Tuning an antibody against a Bacillus DUF4097 protein

The starting design is an antibody Fv modelled on a DUF4097 family beta strand repeat-containing protein from Bacillus. Its light chain lies across the target's strands, and both chains meet at a loop rich in glycine and serine. Every structure and binding effect described here is a computed prediction, not a measurement.

Target sequence: MNYKTTSGDIDLLQDNQNEEIDIVTTSGSVSVEYQKEPASLAVDFQADSGDASVNLDQILYKEKSEHRIVGYVGDSGISNHLKVRTTSGDIELN

Starting design: VH: QVQLQQSDAELVKPGASVKISCKASGYTYDDNIIHWAKQKPEQGLEWIGYIDLDNGNAKYNEKFKGKATLTADKSSSTAYMQLNSLTSEDSAVYFCKRDNGGHWGQGTTLTVSS VL: DIQMTQSPASLSVSVGETVTITCRASENISFLLAWYQQKQGKSPQLLVYAADVLKDGVPSRFSGSGSGTQYSLKINSLQSEDFGSYYCQHFYSTPWTFGGGTRLEIK

Here is the predicted structure of the unmutated complex.
């Protein structure tokens, strides 16, 4: 699924997915929440001038900074993928 | 311990269909995804698609749409791949593979012979 | 579709040598890459996932590295049981293509 906006915030409530989710916004912030922490997920966040954060207990990081998060949950082929890019908005995953 | 047991080798005529099974044992996690791959002799591996054993949702490599149909039986933890309109190009070893943990089935050899 | 260019296609080496196998992706695949070993007549077996994480039970002489479009599998101090074929596979976007394989021959 692809979500694109110029200035609107995106709030996404996820149950449990085996899908690729790609979110791009210019000035909107992105909040994603899982009702249940996924067993397999790759995360790729880039917030050019905002903050990126992930609040998943099982997350392991390849990169972690205030603007950039690359990480994963799981231990093989990771079939869920959440990619979020913002120019001036924040990114939060719970 | 998770294991994947595939059905026995098949010898079929061109134009037939075949259904290969992949039974997951020790299925105790929320990892429901089974992948399928094709390997022809002296050639590499090709990804066919995956199926979610819990909800039956499948995703396909476009190359294999119409050739392969993936189904699942949740109660038996078994994934199936049906191959239609068989030709000699479908002769290969077919593997199933678990998404998490990296476990592969033993392979099922399909021979399509006129 | 993302193409995976794996090299070399084959390699003859002696026990005790160090081997490096590479996969180049046609696009950035982040770290979503696995390495497999396949011995003749057997199923592939996972060696490395997430580009550089060694699967439990795999000898520490194996290691993965890379990011973006360039990834490598390194085998230090090669053992006789290491011969066979090696494949990479990406998981960035479907189809999840494999590299063309590397046949590693001992001697």
């Amino acid at each position: 699924m692809n979500y694109k906006t110029t200035s609107g915030d995106i709030d996404l409530l996820q149950d449990n997915q085996n899908e690729e989710i790609d979110i791009v916004t210019t000035s909107g912030s992105v909040s994603v929440e899982y009702q249940k922490e996924p067993a397999s997920l790759a995360v790729d966040f880039q917030a050019d001038s905002g903050d990126a954060s992930v609040n998943l207990d099982q997350i392991l990081y390849k990169e972690k900074s205030e603007h950039r998060i690359v990480g994963y949950v799981g231990d093989s082929g990771i079939s869920n993928h959440l990619k979020v890019r913002t120019t001036s908005g924040d990114i939060e995953l719970n | 311990q998770v294991q994947l047991q595939q059905s026995d080798a098949e010898l079929v005529k061109p134009g037939a269909s075949v259904k290969i099974s992949c039974k997951a044992s020790g299925y105790t996690y929320d990892d429901n995804i089974i992948h399928w791959a094709k390997q022809k002799p002296e050639q590499g591996l090709e990804w066919i698609g995956y199926i979610d054993l819990d909800n039956g949702n499948a995703k396909y490599n476009e190359k294999f749409k119409g050739k392969a149909t993936l189904t699942a039986d949740k109660s038996s933890s078994t994934a199936y791949m049906q191959l239609n309109s068989l030709t000699s190009e479908d002769s290969a070893v077919y593997f199933c593979k678990r998404d998490n943990g990296g476990h592969w089935g033993q392979g099922t050899t399909l021979t399509v012979s006129s | 579709d993302i193409q995976m260019t794996q090299s070399p296609a084959s390699l003859s080496v002696s026990v005790g040598e160090t081997v490096t196998i590479t996969c180049r992706a046609s696009e950035n695949i982040s770290f979503l890459l696995a390495w497999y070993q396949q011995k003749q007549g057997k199923s592939p077996q996972l060696l490395v996932y997430a580009a550089d994480v060694l699967k439990d039970g795999v000898p520490s002489r194996f290691s993965g590295s890379g990011s973006g479009t360039q990834y490598s599998l390194k085998i230090n101090s090669l053992q006789s049981e290491d011969f066979g074929s090696y494949y990479c596979q990406h998981f960035y976007s479907t189809p999840w293509t494999f590299g063309g394989g590397t046949r590693l021959e001992i001697k």

Numbering runs sequentially along each chain. Antibody residues are marked HC (heavy chain) or LC (light chain), and unmarked residues belong to the target.

The shared loop runs from G74 to S79. In CDR-H3, HC D99, HC G101 and HC G102 hydrogen-bond to it, while LC Y49, LC F91 and LC W96 rest against it. On the strands, LC F31 covers K62, V70, G71 and Y72, and LC D52 forms a salt bridge with K62. HC I33 and HC Y50 meet N18 in another loop.

What does HC D30S do in CDR-H1? The calculation sees little difference. The aspartate has no steady target contact and the smaller, neutral serine only grazes A39, so the starting design remains the running best.

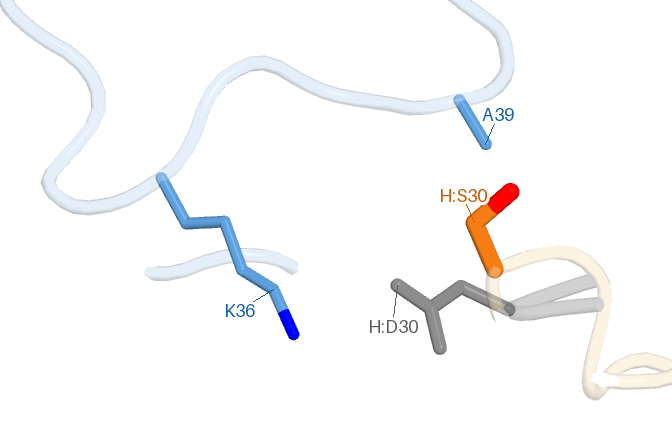
HC D30S near K36 and A39, with the old side chain gray, the new one orange and target residues blue. Each close-up shows one of several predicted models, with close polar atoms joined by dashes; the text goes by what most predictions agree on, which may be fewer bonds.

How does LC F91Y fare in CDR-L3? Predicted binding is about the same, and the substitution is set aside. Phenylalanine lies against G77. Tyrosine, which adds a hydroxyl to the ring, also reaches I78 and makes a backbone hydrogen bond to H81, but the extra contacts bring no clear advantage.

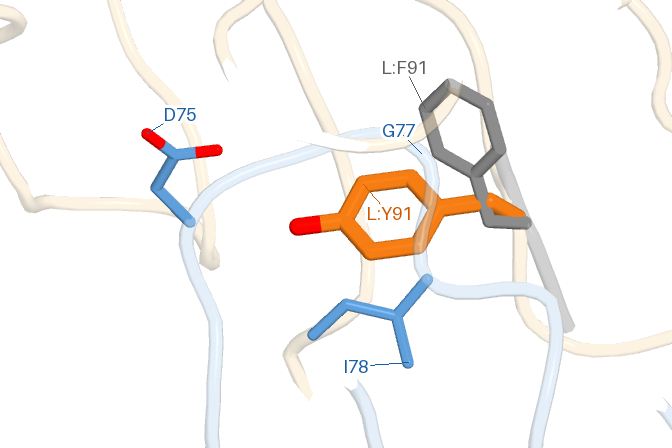
LC F91Y beside D75, G77 and I78.

What about HC A58T in CDR-H2? It is neither favored nor disfavored by the calculation. Neither alanine nor threonine makes steady contact with the target, and the running best stays put.

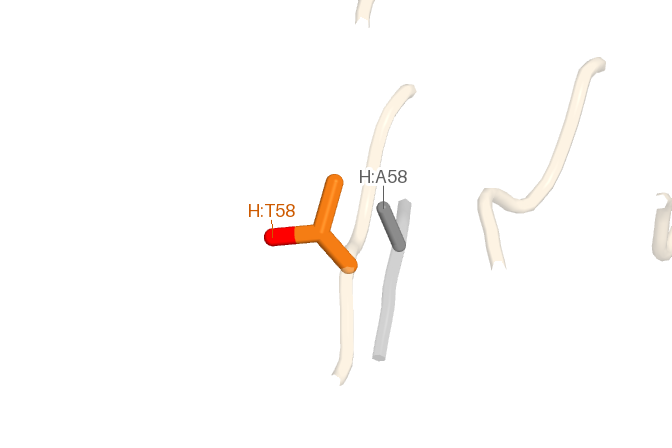
HC A58T, with no target residue close enough to be drawn.

What happens with HC A58T+D99E+N100Q? The combination is predicted to boost binding and becomes the running best. HC T58 still has no steady contact, while the CDR-H3 substitutions each lengthen a polar side chain by one carbon. HC D99 hydrogen-bonds to S76 through its backbone and also to S79. HC E99 keeps those bonds, adds others to S40 and the S79 backbone, and nestles against G77. Where HC N100 only brushes A39 and the loop, HC Q100 rests on A39 and hydrogen-bonds to its backbone.

Longer reach plausibly suits this surface of small residues and accessible backbone. Since HC A58T does little alone, the CDR-H3 pair is the likelier source of the gain, though their shares cannot be separated.

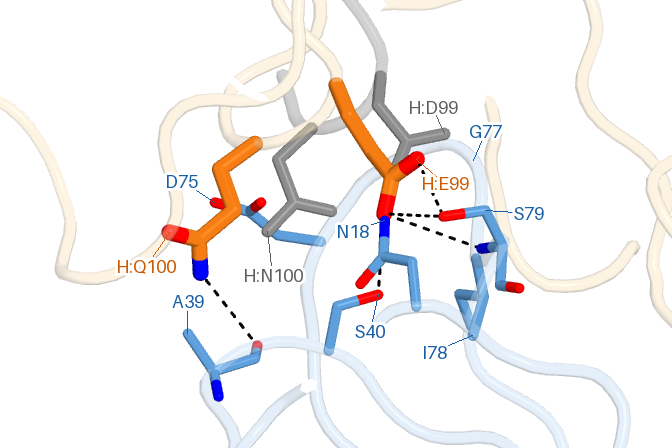
HC D99E+N100Q with target residues including A39, S40, G77 and S79.

How does the framework substitution LC Y49E play out? It is predicted to diminish binding and is dropped. Tyrosine lies against D75 and S76. Glutamate keeps both contacts and adds a hydrogen bond to the S76 backbone, but it gives up a broad ring and puts a negative charge near D75, either of which could outweigh the new bond.

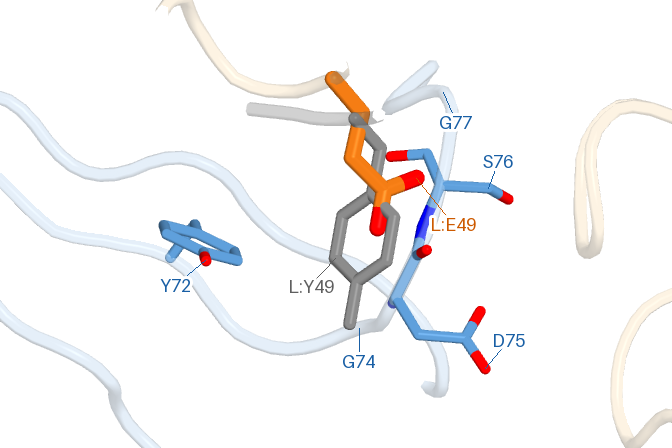
LC Y49E beside Y72, D75 and S76.

What comes of LC T94F in CDR-L3? The calculation disfavors it, so threonine stays. Threonine just grazes E20, whereas phenylalanine presses against it and makes a backbone hydrogen bond. More contact does not help, perhaps because a large nonpolar ring is a poor neighbor for a carboxylate that prefers water.

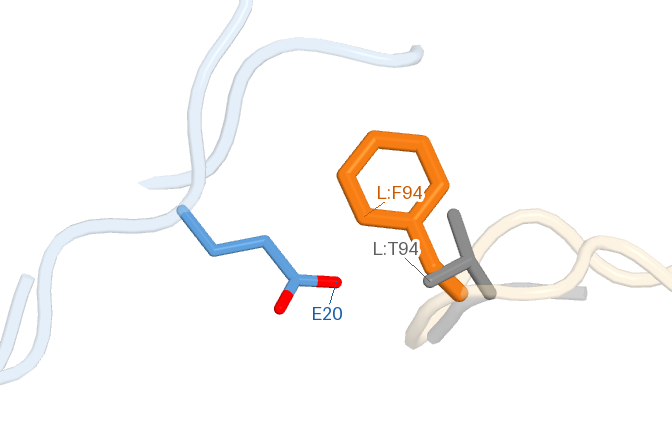
LC T94F next to E20.

And LC Y49K? It is predicted to destabilize the complex and is not kept. Lysine forms a salt bridge with D75 but loses tyrosine's contact with S76, and the backbone hydrogen bond from HC E99 to S76 also disappears. With both charges disfavored here, the ring's fit against the loop seems to matter more than charge pairing.

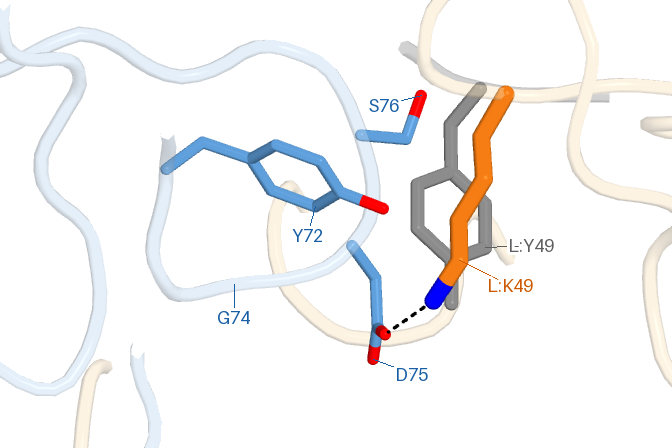
LC Y49K beside Y72, D75 and S76.

Where does HC G102K in CDR-H3 lead? Predicted binding diminishes, and glycine is retained. In the running best, the glycine lightly touches S76, but lysine finds no steady partner. Elsewhere, LC K55 gains a salt bridge with D75, while HC I33 loses N18 and LC L32 loses I78. Glycine may allow a loop shape that a long side chain disturbs.

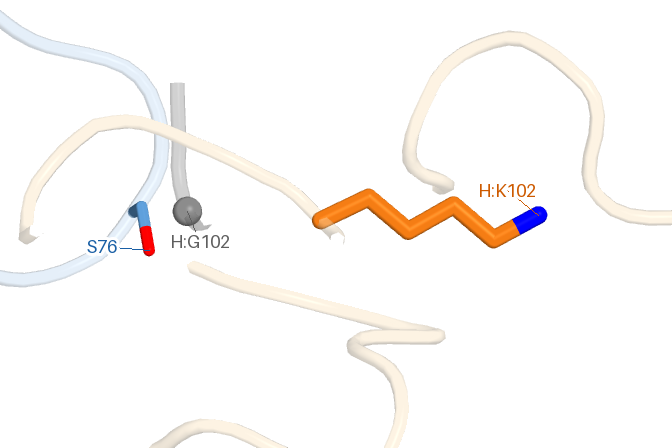
HC G102K near S76.

What does LC F91Y do alongside the longer CDR-H3 side chains? This time it is favored by the calculation and joins the running best. Both rings contact G77 and make the backbone hydrogen bond to H81, but tyrosine extends to I78, and LC T94 gains a backbone hydrogen bond to E20. The same substitution made little difference earlier, so its value appears to depend on the reworked CDR-H3, which holds the same target loop.

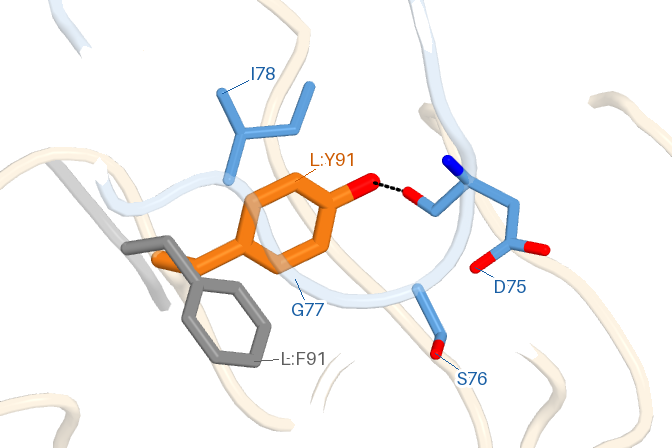
LC F91Y with D75, S76, G77 and I78.

How does LC Y91H compare? It is predicted to diminish binding, so tyrosine stays. Histidine preserves the contacts with G77, I78 and H81 and even adds a hydrogen bond to the I78 backbone. The contacts do not explain the loss, though a smaller, more polar ring may fill the space less well.

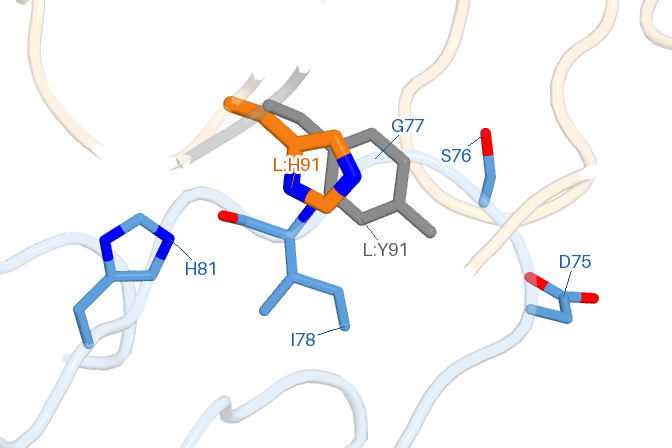
LC Y91H beside G77, I78 and H81.

What is the effect of HC D30S+Y50F+G102F? The set is strongly disfavored by the calculation and is discarded. Beforehand, HC D30 rests on A39, HC Y50 lies against N18 and S79, and HC G102 skims S76. Afterward, the antibody cannot be placed reliably, so there are no new contacts to read. Bulk replacing the glycine is a suspect, given the lysine result, but the lost tyrosine hydroxyl or aspartate could also contribute.

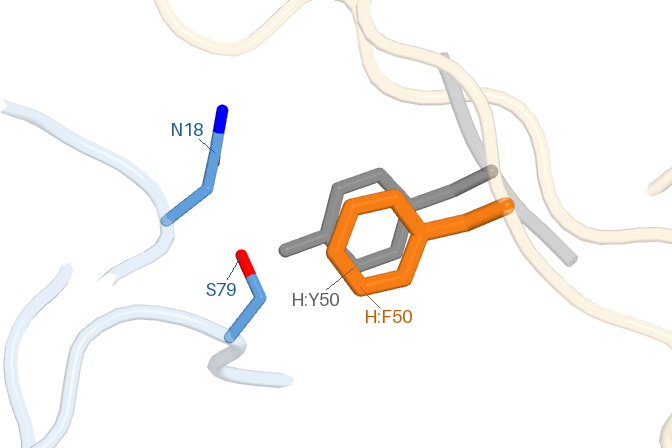
HC Y50F with N18 and S79.

What does HC I33V change in CDR-H1? It is predicted to stabilize the complex and is carried into the running best. Isoleucine sits against N18, while valine, one carbon smaller, only brushes N18 and S79. Meanwhile HC N57 settles against N18 and HC Q100 against D75. Trimming this nonpolar side chain may give polar neighbors room to approach the target.

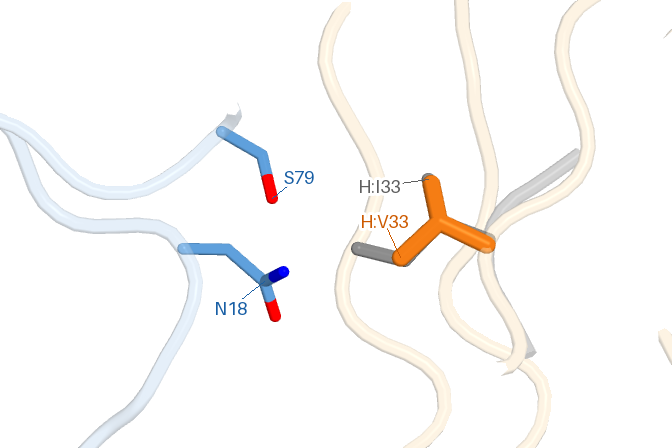
HC I33V near N18 and S79.

What follows from LC Y91R? Predicted binding drops sharply, and the running best is unchanged. By now the tyrosine lies along S76, G77 and I78, hydrogen-bonds to the D75 backbone and keeps its own backbone bond to H81. Arginine gives all this up for glancing contact with I78 and S79, and HC D52 loses its hold on N18. A flexible, charged chain apparently cannot stand in for the flat ring.

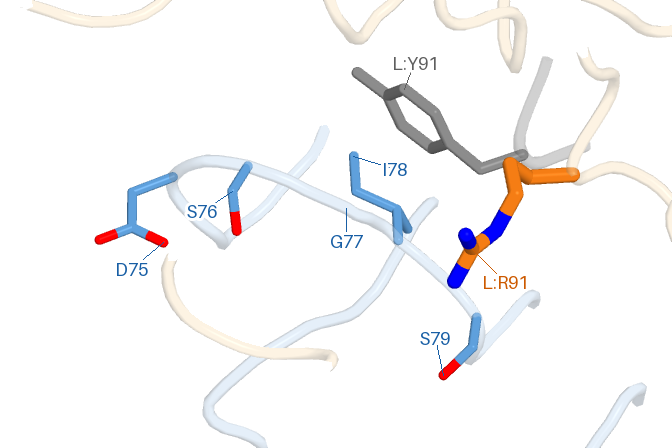
LC Y91R beside the target loop from D75 to S79.

How is LC Y49R received? It is predicted to destabilize the complex substantially and is left behind. Arginine contacts D75 and S76 as tyrosine does, but CDR-H3 loses hydrogen bonds from HC E99 to the G77 backbone and from HC Q100 to the D75 and G77 backbone. The tyrosine may help seat the loop where the heavy chain can grip it.

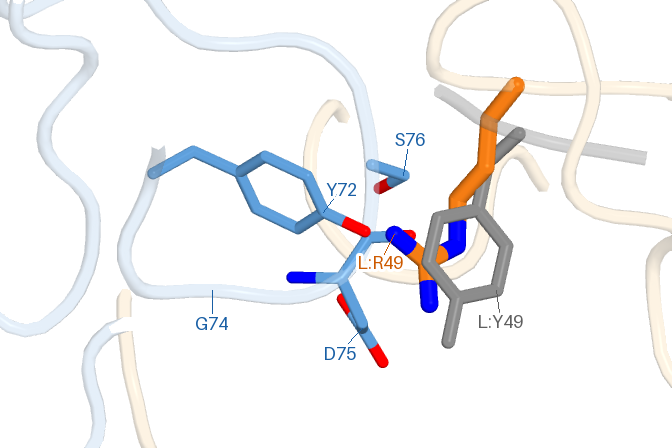
LC Y49R beside Y72, D75 and S76.

What does LC S93R do in CDR-L3? Predicted binding is essentially unchanged, and serine stays. Both side chains only skim E20. Despite its opposite charge, arginine forms no salt bridge there.

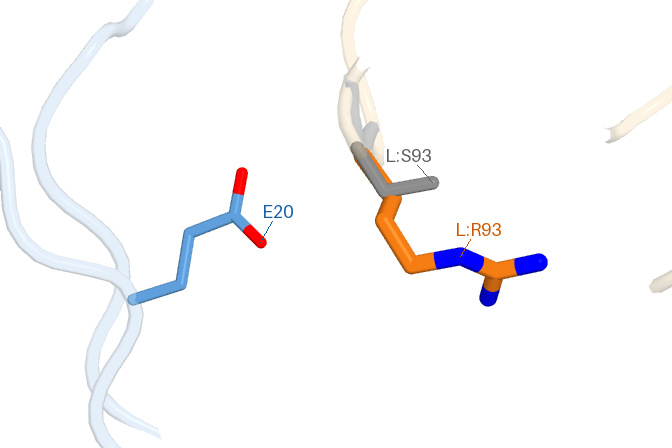
LC S93R near E20.

What results from HC N57D+G101R with LC Y91R? The calculation strongly disfavors this design, and it is not adopted. HC N57 hydrogen-bonds to N18 and the Q17 backbone, whereas aspartate, lacking the amide's hydrogen bond donor, makes no steady contact. HC G101R shifts a backbone hydrogen bond from D75 to S76. LC R91 leans on I78 and S79 but loses the tyrosine's hydrogen bonds. Because LC Y91R is strongly disfavored alone, the cost of the heavy chain substitutions remains unknown.

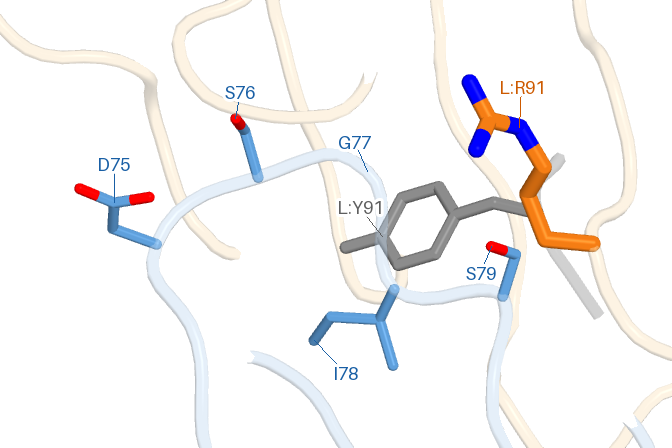
LC Y91R with D75, S76, G77, I78 and S79.

The best design overall carries HC I33V+A58T+D99E+N100Q and LC F91Y. The calculation favors it by a large margin over the start and models its interface confidently.

Final design: VH: QVQLQQSDAELVKPGASVKISCKASGYTYDDNVIHWAKQKPEQGLEWIGYIDLDNGNTKYNEKFKGKATLTADKSSSTAYMQLNSLTSEDSAVYFCKREQGGHWGQGTTLTVSS VL: DIQMTQSPASLSVSVGETVTITCRASENISFLLAWYQQKQGKSPQLLVYAADVLKDGVPSRFSGSGSGTQYSLKINSLQSEDFGSYYCQHYYSTPWTFGGGTRLEIK

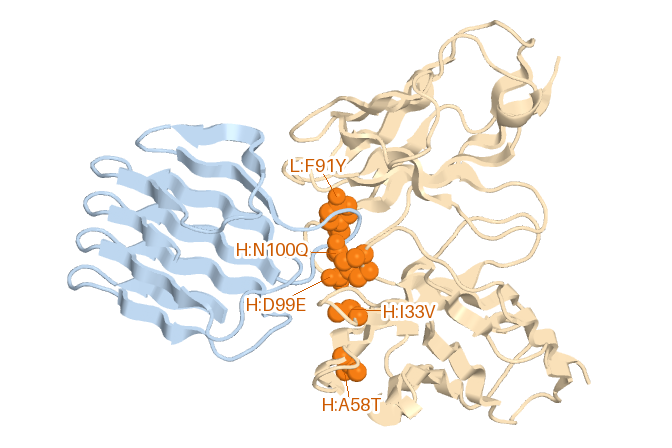
The final complex, with the target pale blue, the antibody pale orange and the side chains that differ from the start as orange spheres.

The predictions favor a binder that grips the G74 to S79 loop from both chains. Long polar side chains, HC E99 and HC Q100 together, supply hydrogen bonds to its backbone and to S40 and S79. Tyrosines at LC 49 and LC 91 give it broad rings to lie against. Near N18, the preferred arrangement is a small valine at HC 33, with HC Y50 making contact and HC D52, HC N55 and HC N57 providing hydrogen bonds. On the strands, the aromatic LC F31 and the salt bridge from LC D52 to K62 persist in the final design, though neither position was varied.

The predictions argue against charged residues at LC 49, histidine or arginine at LC 91, a bulky ring at LC 94 and a long side chain in place of HC G102. In these models, an added hydrogen bond or salt bridge does not make up for losing a tyrosine that fits the loop.